The target, a protein-tyrosine-phosphatase from Gammaproteobacteria: MSDRTDAFQIDSLNVYKGGVIGLARCPGRCRLDARGHLRRRSLDKDVVTIHNWGAAAVVSLVTLSELNHLGAGSLSSALSARNIVWYHCPIKDRQAPDVRFEAEWSKIEEKLLGLLCDQRRVLLHCAAGLGRTGTVAAKLLVASGVLAPQALARVRAVRPGTVETAAQVRYLLALCDA

The starting design, a 69-residue minibinder: MSRDEERIAYAADRIEVGLIMLVAAGADDEIERYHRELMREAARRPPPERRRFLRAIRLVFADALEERR

Predicted complex (target, then binder):
Amino acid sequence: MSDRTDAFQIDSLNVYKGGVIGLARCPGRCRLDARGHLRRRSLDKDVVTIHNWGAAAVVSLVTLSELNHLGAGSLSSALSARNIVWYHCPIKDRQAPDVRFEAEWSKIEEKLLGLLCDQRRVLLHCAAGLGRTGTVAAKLLVASGVLAPQALARVRAVRPGTVETAAQVRYLLALCDA
Amino acid sequence: MSRDEERIAYAADRIEVGLIMLVAAGADDEIERYHRELMREAARRPPPERRRFLRAIRLVFADALEERR
């Protein structure tokens, strides 16, 4: 209930020599008041925070239905207005990435790694910024050359509670077997 | 913020997302079931984790706590 509790917070993982992966909740996500009614937050203010943080790209891991229900249906246009590239790679809540995710991800992974190599910043988000966001952040660390158990540990160290389900952990550990 | 307070805040944020999705979908009749399922999940957790999870539930469901009095 303090201003710090309501603030849009980005937790950071360092990659290579100066690249940064950001982990956050859904920008513009509404809140609930004490009586259970939806309380709007400003999507534009959160996008300004993302812009000032220096994001070159934002990857949304929520479905379009989730974006709308969370109050962030205008996220793509708000990012475009500030020249931030938006990628959409949805994952069903509490699940590991599936074949549909991999198809979209395969189109952008190399671009994201290139940005990180160039000391740029990439923001990942889902609804709470925990399960799906943590899974994909660790996946991106693995792609950058970090072993999966170490990637998992690093993500959890910067944002406690990340990588929420056994299926998500199994997904990450299987990346090392490949 | 302490490590416990941080863990409680993240758990509350996760619980709030679930409740937001129900309210936004007009599924207010599912809210009581959601609360009961969270309470069952809390009961399955080891005591220090259970205490943190119960605190997170209370932070999100303030009116439900008042009804227990």
């Amino acid at each position: 209930m303090s201003d710090r509790t309501d603030a849009f917070q980005i937790d950071s993982l360092n990659v290579y020599k100066g690249g940064v992966i950001g982990l956050a909740r859904c920008p513009g996500r509404c809140r609930l008041d004490a009586r259970g009614h939806l309380r709007r937050r400003s999507l534009d203010k959160d996008v300004v925070t993302i812009h000032n943080w220096g994001a070159a790209a934002v990857v949304s891991l929520v479905t379009l239905s989730e974006l709308n229900h969370l109050g962030a249906g205008s996220l793509s246009s708000a990012l475009s207005a500030r020249n931030i590239v938006w990628y959409h790679c949805p994952i069903k809540d509490r699940q590991a990435p599936d074949v549909r995710f991999e198809a979209e991800w395969s189109k952008i992974e190399e671009k994201l790694l290139g940005l990180l190599c160039d000391q740029r910043r990439v923001l990942l988000h889902c609804a709470a910024g925990l399960g799906r966001t943590g899974t994909v952040a660790a996946k991106l660390l693995v792609a950058s050359g970090v072993l999966a158990p170490q990637a998992l540990a690093r993500v959890r160290a910067v944002r406690p509670g990340t990588v929420e389900t056994a299926a998500q952990v199994r997904y990450l550990l299987a990346l090392c077997d490949a | 913020m302490s490590r416990d307070e941080e863990r409680i805040a993240y758990a509350a944020d996760r619980i709030e997302v679930g409740l937001i999705m129900l309210v936004a979908a007009g599924a207010d009749d599912e809210i009581e079931r959601y609360h009961r399922e969270l309470m069952r999940e809390a009961a399955r957790r080891p005591p220090p984790e259970r205490r943190r999870f119960l605190r997170a539930i209370r932070l999100v469901f303030a009116d439900a706590l008042e009804e227990r009095r």

The binder meets the target mainly through its first helix. The site combines basic residues (R25, R29, R31), acidic ones (D11, D93, E164) and nonpolar patches around L32, L38, L70, A127, A128 and P160, much of it on loops and strands. Nothing here rests on a measurement, as all structures and outcomes are computed. Each variant is compared with the baseline, the best design up to that point, and every replacement is in the binder.

## Variant 1: A24G

Binder A24, in helix 1, rests against target H69. If A24G goes into the binder, is the complex more or less stable?

Less stable, by prediction, so the starting design remains the baseline. The variant has no reliable placement on the target. Glycine removes the methyl group that meets H69 and makes a helix more flexible, and either effect could be responsible.

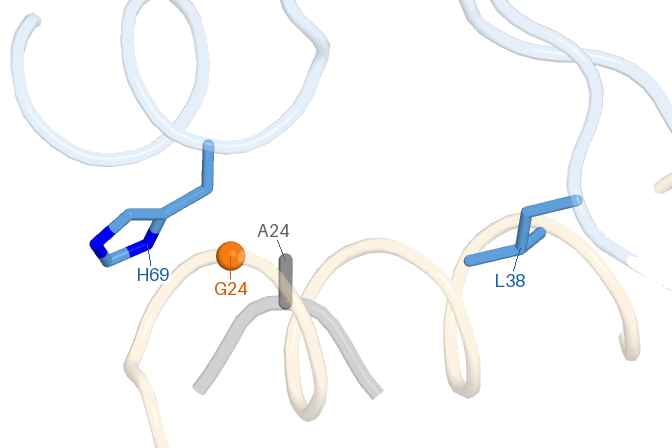
A24G near target L38 and H69, with the old side chain gray, the new one orange and target residues blue. Throughout, dashed lines are the polar contacts of just the one model drawn; the text counts only contacts that most of the models share.

## Variant 2: V17E

Binder V17, in helix 1, nestles against target R29, A127 and A128. Does V17E hurt the binder's grip?

Yes, predicted binding weakens sharply, and the baseline stands. No dependable bound structure emerges. Although R29 offers a positive charge, the likely problem is the cost of stripping water from a carboxylate to fit it against the target's alanines.

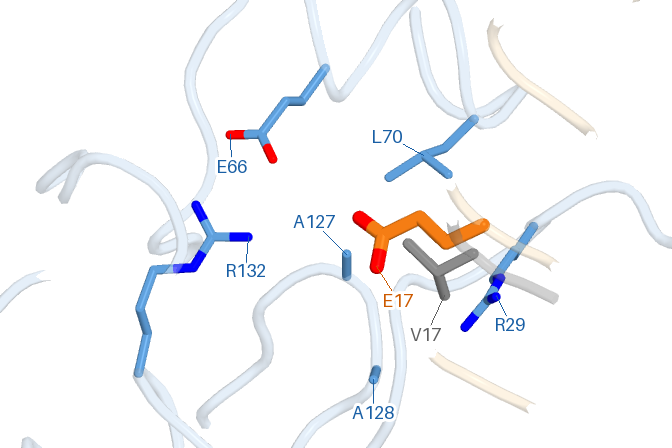
V17E among target R29, E66, L70, A127, A128 and R132.

## Variant 3: R14Y/M21V

In helix 1, binder R14 forms salt bridges with target D93 and E164, close to the like-charged target R94. Binder M21 lies against target E66, H69 and L70. Does R14Y/M21V push affinity up or down?

Down, in the model, and neither replacement is kept. How this variant sits is uncertain. Tyrosine gives up the charge pairing, while valine is shorter than methionine and less suited to a helix, so either or both may be to blame.

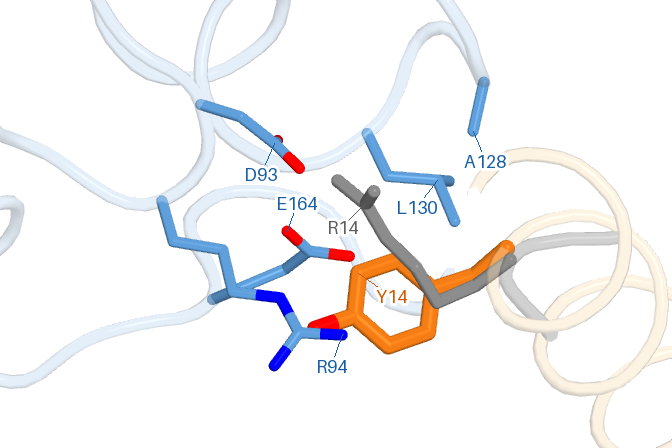
R14Y with target D93, R94, A128, L130 and E164.

## Variant 4: E16Q/A25F

Binder E16, in helix 1, pairs with target R29 and R31, leans on R31 and L32, and hydrogen-bonds to the L32 backbone. Farther along, binder A25 only grazes target H69. Suppose E16Q/A25F is introduced: what happens to binding?

It is predicted to weaken, leaving the baseline in place. The new contacts cannot be assigned with confidence. Neutral glutamine cannot keep the salt bridges, and phenylalanine may be too bulky, but the two effects cannot be separated here.

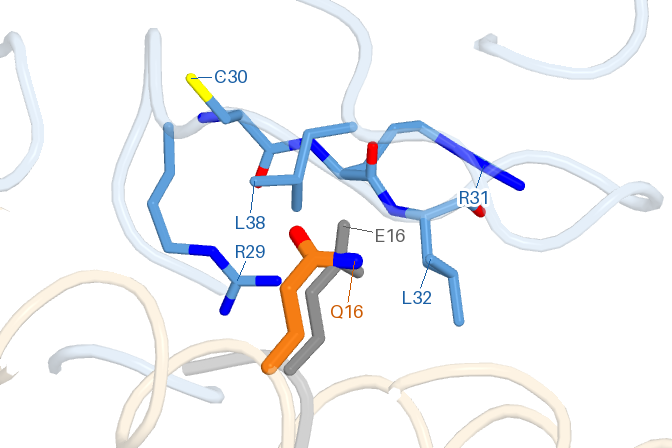
E16Q with target R29, C30, R31, L32 and L38.

## Variant 5: D13P/A25Q

Binder D13, in the middle of helix 1, forms salt bridges with target R25 and R29, while binder A25 sits at the fringe by target H69. Is D13P/A25Q a gain-of-affinity change?

No, it reduces predicted affinity and is dropped. The model finds no convincing arrangement for the complex. Proline removes the negative charge and interrupts the helix's backbone hydrogen bonding, which makes it a plausible cause, though A25Q may contribute.

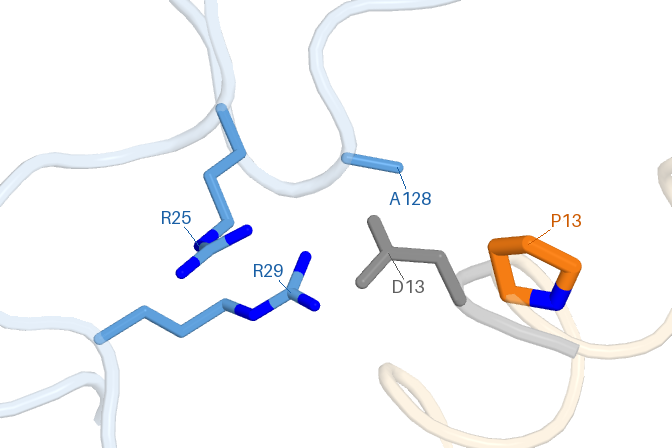
D13P beside target R25, R29 and A128.

## Variant 6: Y10M/A25S

Binder Y10, in helix 1, hydrogen-bonds to target D11 and lies against L130, R159 and P160. Binder A25 just brushes target H69. In the model, does Y10M/A25S tighten or loosen the complex?

Neither; it fares about the same, and the baseline stays. Binder M10 touches only target P160, S25 still skims target H69, and binder E16 loses its salt bridge to target R29. The contacts do not explain why these losses cost so little.

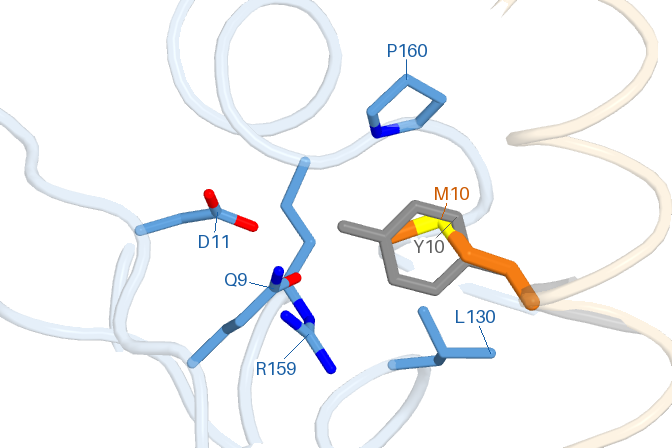
Y10M with target Q9, D11, L130, R159 and P160.

## Variant 7: M21R

Binder M21 extends from helix 1 onto target E66, H69 and L70. With M21R in the binder, is the complex more or less stable?

Far less stable, as computed, so methionine stays. No trustworthy bound structure results. Arginine might seem a natural partner for target E66, but this patch probably needs a nonpolar side chain and makes a poor home for a partly buried charge.

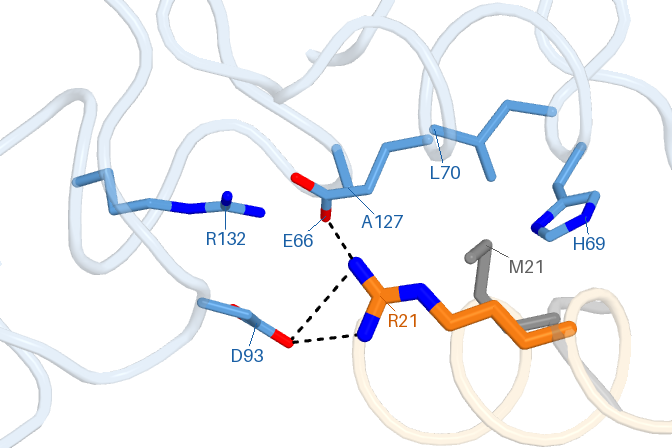
M21R among target E66, H69, L70, D93, A127 and R132.

## Variant 8: E6R

Binder E6, early in helix 1, rests on target P160. Does E6R hurt the binder's grip?

No, it improves predicted binding, and this variant becomes the baseline. Binder R6 keeps the P160 contact and adds a salt bridge to target D11 and a hydrogen bond to the backbone of target V158. The gain likely comes from exchanging an acid near D11 for a long, positive side chain that can also donate to a backbone carbonyl.

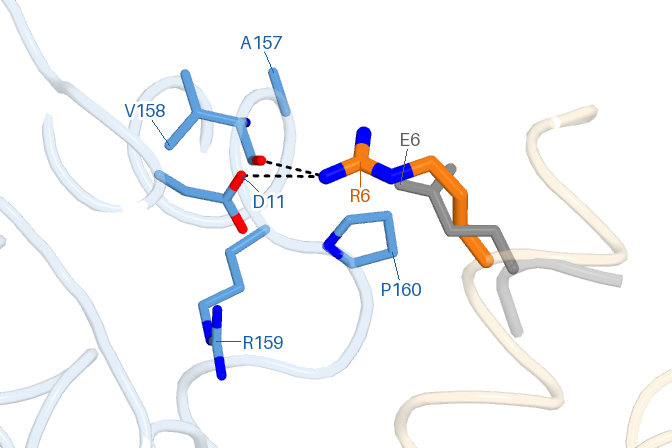
E6R with target D11, A157, V158, R159 and P160.

## Variant 9: R3Y/A64I

Binder R3, in helix 1, makes only glancing contact with target R156, A157 and P160. Binder A64, in helix 3, is similarly loose against target A34, R35 and G36. Which way does R3Y/A64I move affinity, up or down?

Up, by prediction, and both replacements join E6R in the baseline. Binder Y3 settles on target P160, and I64 on target G36. Binder I20 gains contact with target R29, while binder R68 loses its packing and hydrogen bond at G36. The ring and the larger aliphatic group may each firm up a loose edge, but neither can be credited alone.

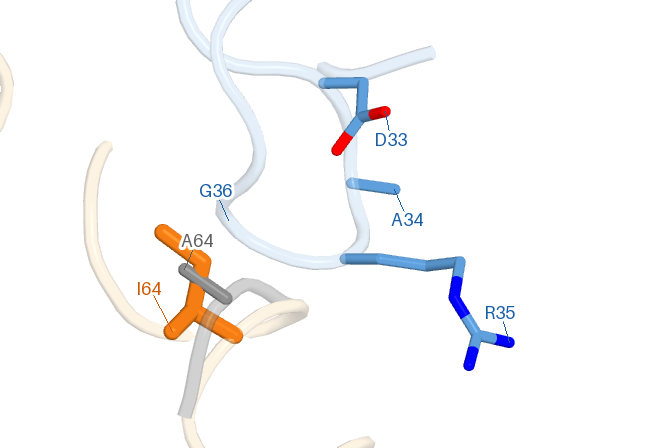
A64I beside target D33, A34, R35 and G36.

## Variant 10: D13Y

Binder D13 pairs its carboxylate with target R25 and R29. Suppose D13Y is introduced: what happens to binding?

It is expected to weaken greatly, so aspartate is retained. Binder Y13 lies against target T5, R25 and A128, but the salt bridges are gone. Binder E16 also loses its hydrogen bond to the backbone of target L32, a residue that binder I64 now touches. The added packing apparently cannot make up for leaving the arginines without this counter-charge.

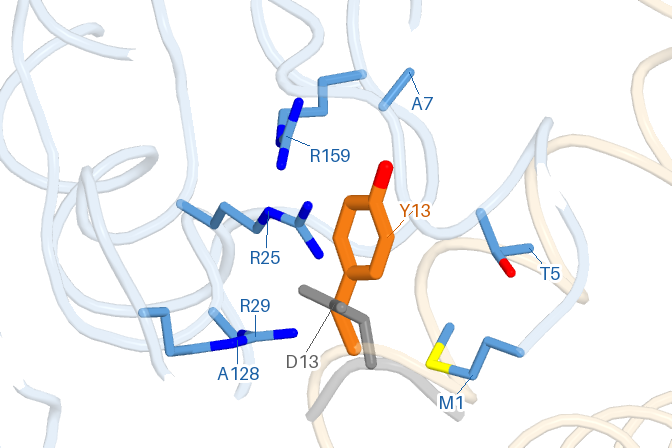
D13Y with nearby target residues including T5, R25, R29 and A128.

## Variant 11: L59R

Binder L59, in helix 3, hydrogen-bonds through its backbone to target R4. Is L59R a gain-of-affinity replacement?

No, predicted affinity is about unchanged, and the baseline holds. Binder R59 makes no lasting contact with the target. Elsewhere, hydrogen bonds appear from binder Y3 to the backbone of target R156 and from binder Y10 to target R159. The side chain at position 59 probably contributes little to the interface.

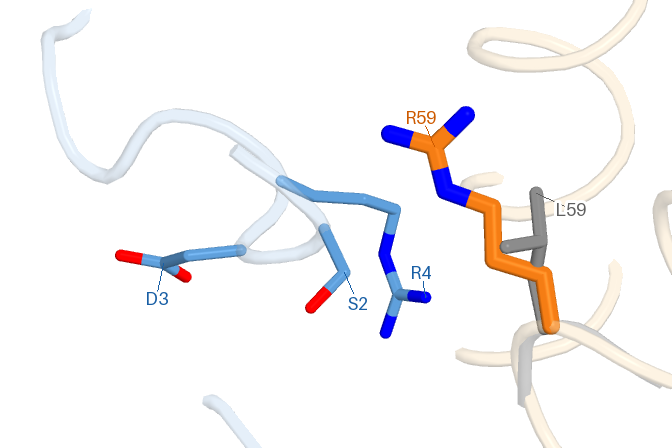
L59R near target S2, D3 and R4.

## Variant 12: D13T

The baseline has binder D13 salt-bridged to target R25 and R29, and threonine is a polar residue of similar size. In the model, does D13T tighten or loosen the complex?

It loosens the modelled complex severely and is set aside. Binder T13 touches only target A128, and binder E16 stops packing against target R31. Since small threonine and large tyrosine both do so poorly, the missing negative charge is a likelier explanation than size.

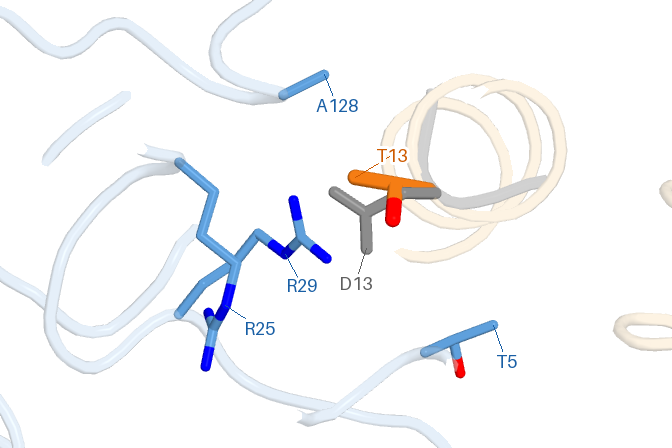
D13T with target T5, R25, R29 and A128.

## Variant 13: R6M/D13K

Binder R6 engages target D11, P160 and the V158 backbone, while binder D13 pairs with target R25 and R29. If R6M/D13K goes in, is the complex more or less stable?

Much less stable, by prediction, and neither replacement is carried forward. The binder's position is left uncertain. Methionine cannot make arginine's polar contacts, and lysine brings a positive charge toward the target's arginines. Earlier variants suggest that both hurt, though their shares are unknown.

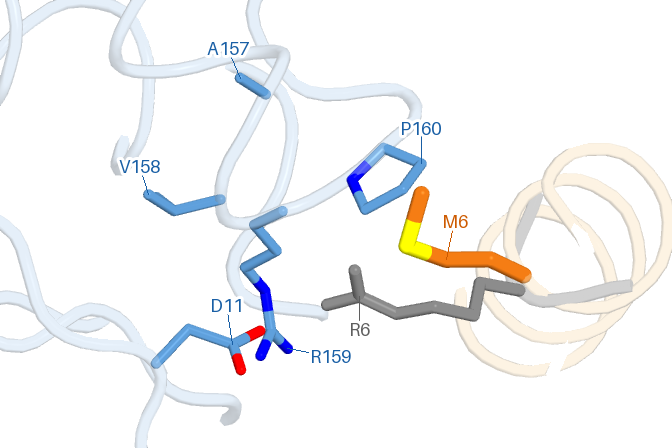
R6M laid onto the baseline's pose, with target D11, A157, V158, R159 and P160.

## Variant 14: L59D

Binder L59 reaches target R4 through a main-chain hydrogen bond. Does L59D hurt the binder's grip?

No, predicted binding holds roughly steady, and leucine stays in the baseline. Binder D59 only brushes R4. Binder Y3 gains contact with target A157 and a hydrogen bond to the R156 backbone, binder Y10 hydrogen-bonds to target R159, and binder V23 loses touch with target L32. Tolerance of either charge suggests that position 59 is peripheral.

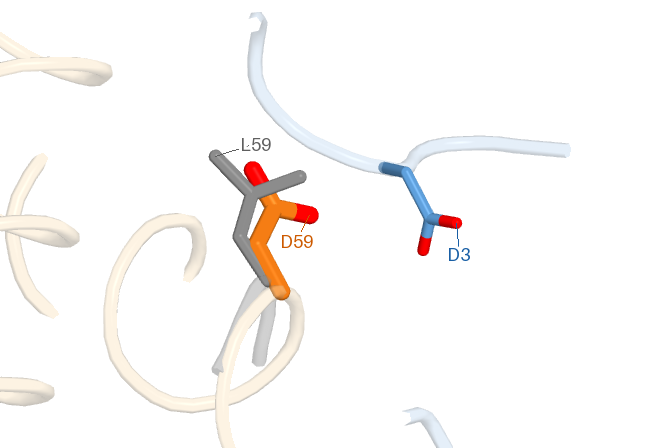
L59D near target D3.

## Variant 15: V23I

In the baseline, binder V23 in helix 1 sits against target L32 and L38. Does V23I push affinity up or down?

Neither direction, the model suggests, so valine remains. Binder I23 keeps L38 but not L32, and binder I20 loses contact with target R29. Isoleucine preserves the branched, nonpolar character that suits these leucines, and its extra carbon seems to add nothing useful.

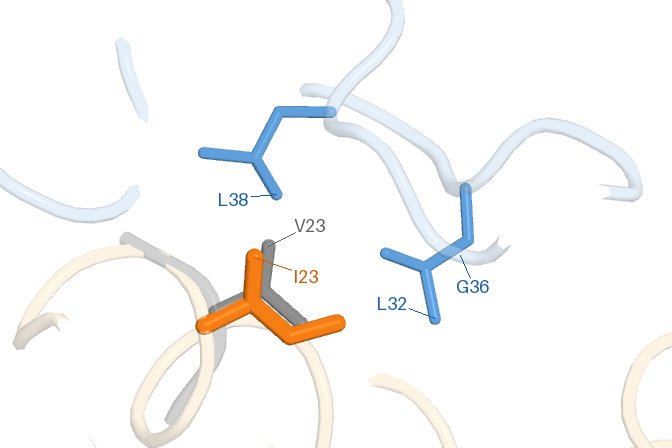
V23I with target L32, G36 and L38.

## Variant 16: E67A

Binder E67, in helix 3, lies against target R35. Suppose E67A is introduced: what happens to binding?

It is predicted to improve, and E67A enters the baseline. Binder A67 still touches R35, while binder Y3 and Y10 gain hydrogen bonds to the target's R156 backbone and R159, respectively. Those bonds also appear in the position 59 variants without a benefit, so they are unlikely to be the whole reason. The glutamate forms no salt bridge with R35, and alanine may offer similar packing while favoring the helix and costing less to desolvate.

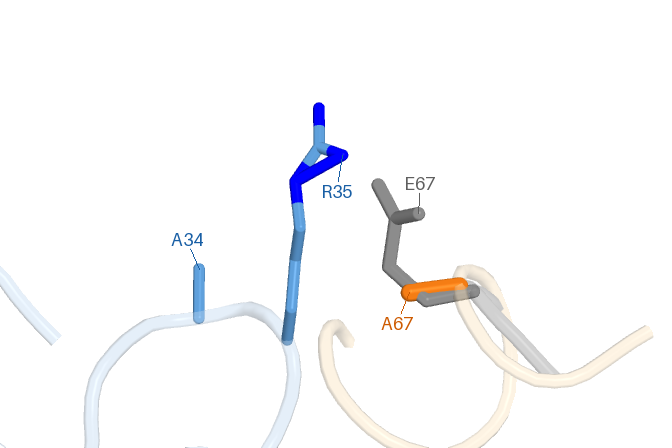
E67A beside target A34 and R35.

## Variant 17: V17F

Binder V17 fits against target R29, A127 and A128. Is V17F a gain-of-affinity replacement?

No, computed affinity is about the same, and the baseline keeps valine. Binder F17 retains A127 but trades R29 and A128 for target E66, L70 and D93. The backbone of binder D13 gains a hydrogen bond to target R29. Set beside V17E, this suggests that position 17 accepts nonpolar bulk far more readily than a negative charge.

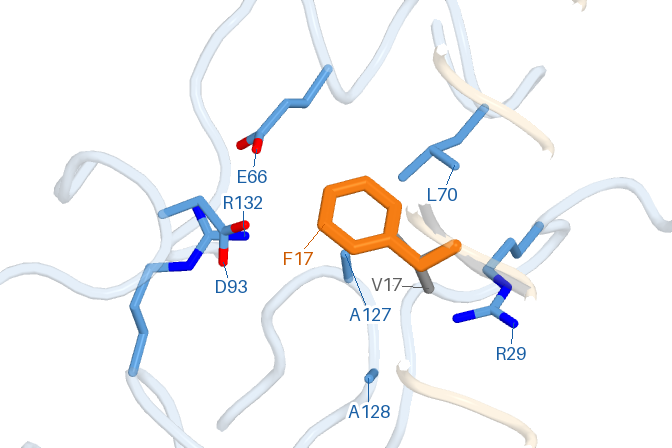
V17F among target R29, E66, L70, D93, A127, A128 and R132.

## Variant 18: M21F

Binder M21 covers the helical patch formed by target E66, H69 and L70. In the model, does M21F tighten or loosen the complex?

Neither; the modelled complex is about as stable as before, and the baseline stands. Binder F21 meets the same target residues. An aromatic ring can apparently supply the nonpolar surface that methionine offers and charged arginine does not.

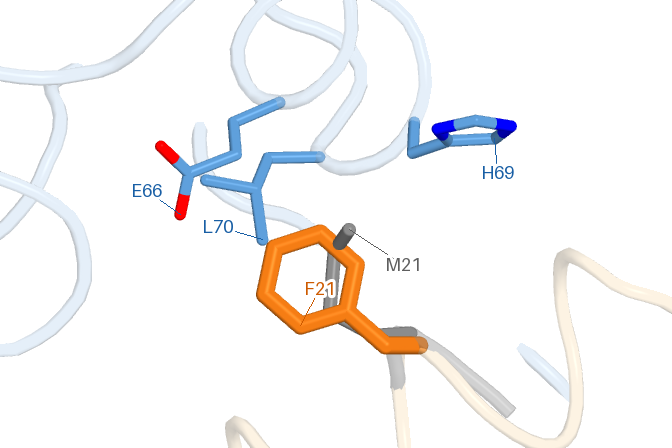
M21F against target E66, H69 and L70.

## What this target wants from a binder

The best design overall is variant 16, which carries R3Y/E6R/A64I/E67A and is predicted to bind far better than the start.

Its sequence: MSYDERRIAYAADRIEVGLIMLVAAGADDEIERYHRELMREAARRPPPERRRFLRAIRLVFADILEARR

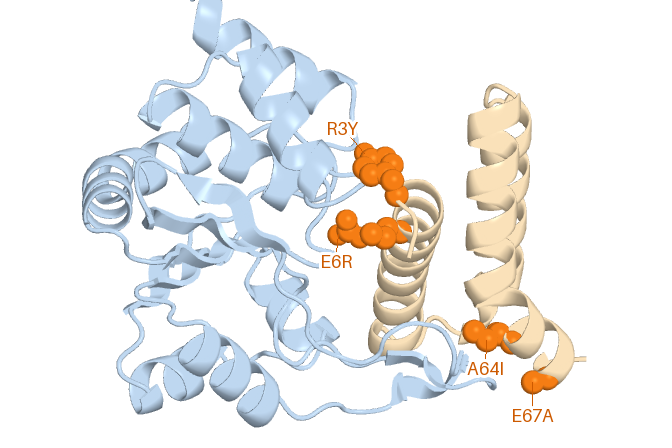
The whole final complex, with the target pale blue, the binder pale orange and side chains that differ from the start as orange spheres.

The predictions favor a first helix whose charges complement the target's. The clearest need is aspartate at binder position 13, facing target R25 and R29. Arginine suits position 6, where it reaches target D11 and the V158 backbone. Binder R14 pairs with target D93 and E164, and binder E16 with target R4, R29 and R31. Both look worth keeping, although each is replaced only alongside another residue.

Nonpolar side chains carry the next stretch of that helix. The predictions favor valine or phenylalanine at binder position 17, methionine or phenylalanine at 21, and alanine over glycine at 24. Binder L19, I20 and V23 cover the patch at target L32 and L38, with isoleucine serving about as well at 23.

At the edges, the model prefers binder Y3 and I64, taken together, against target P160 and G36, and alanine at 67 against target R35. Position 59 tolerates either charge, and Y10M/A25S makes little difference. The changes to avoid, on these predictions, are removing the acid at 13, putting glutamate at 17 or arginine at 21, and introducing glycine or, probably, proline into the binding helix.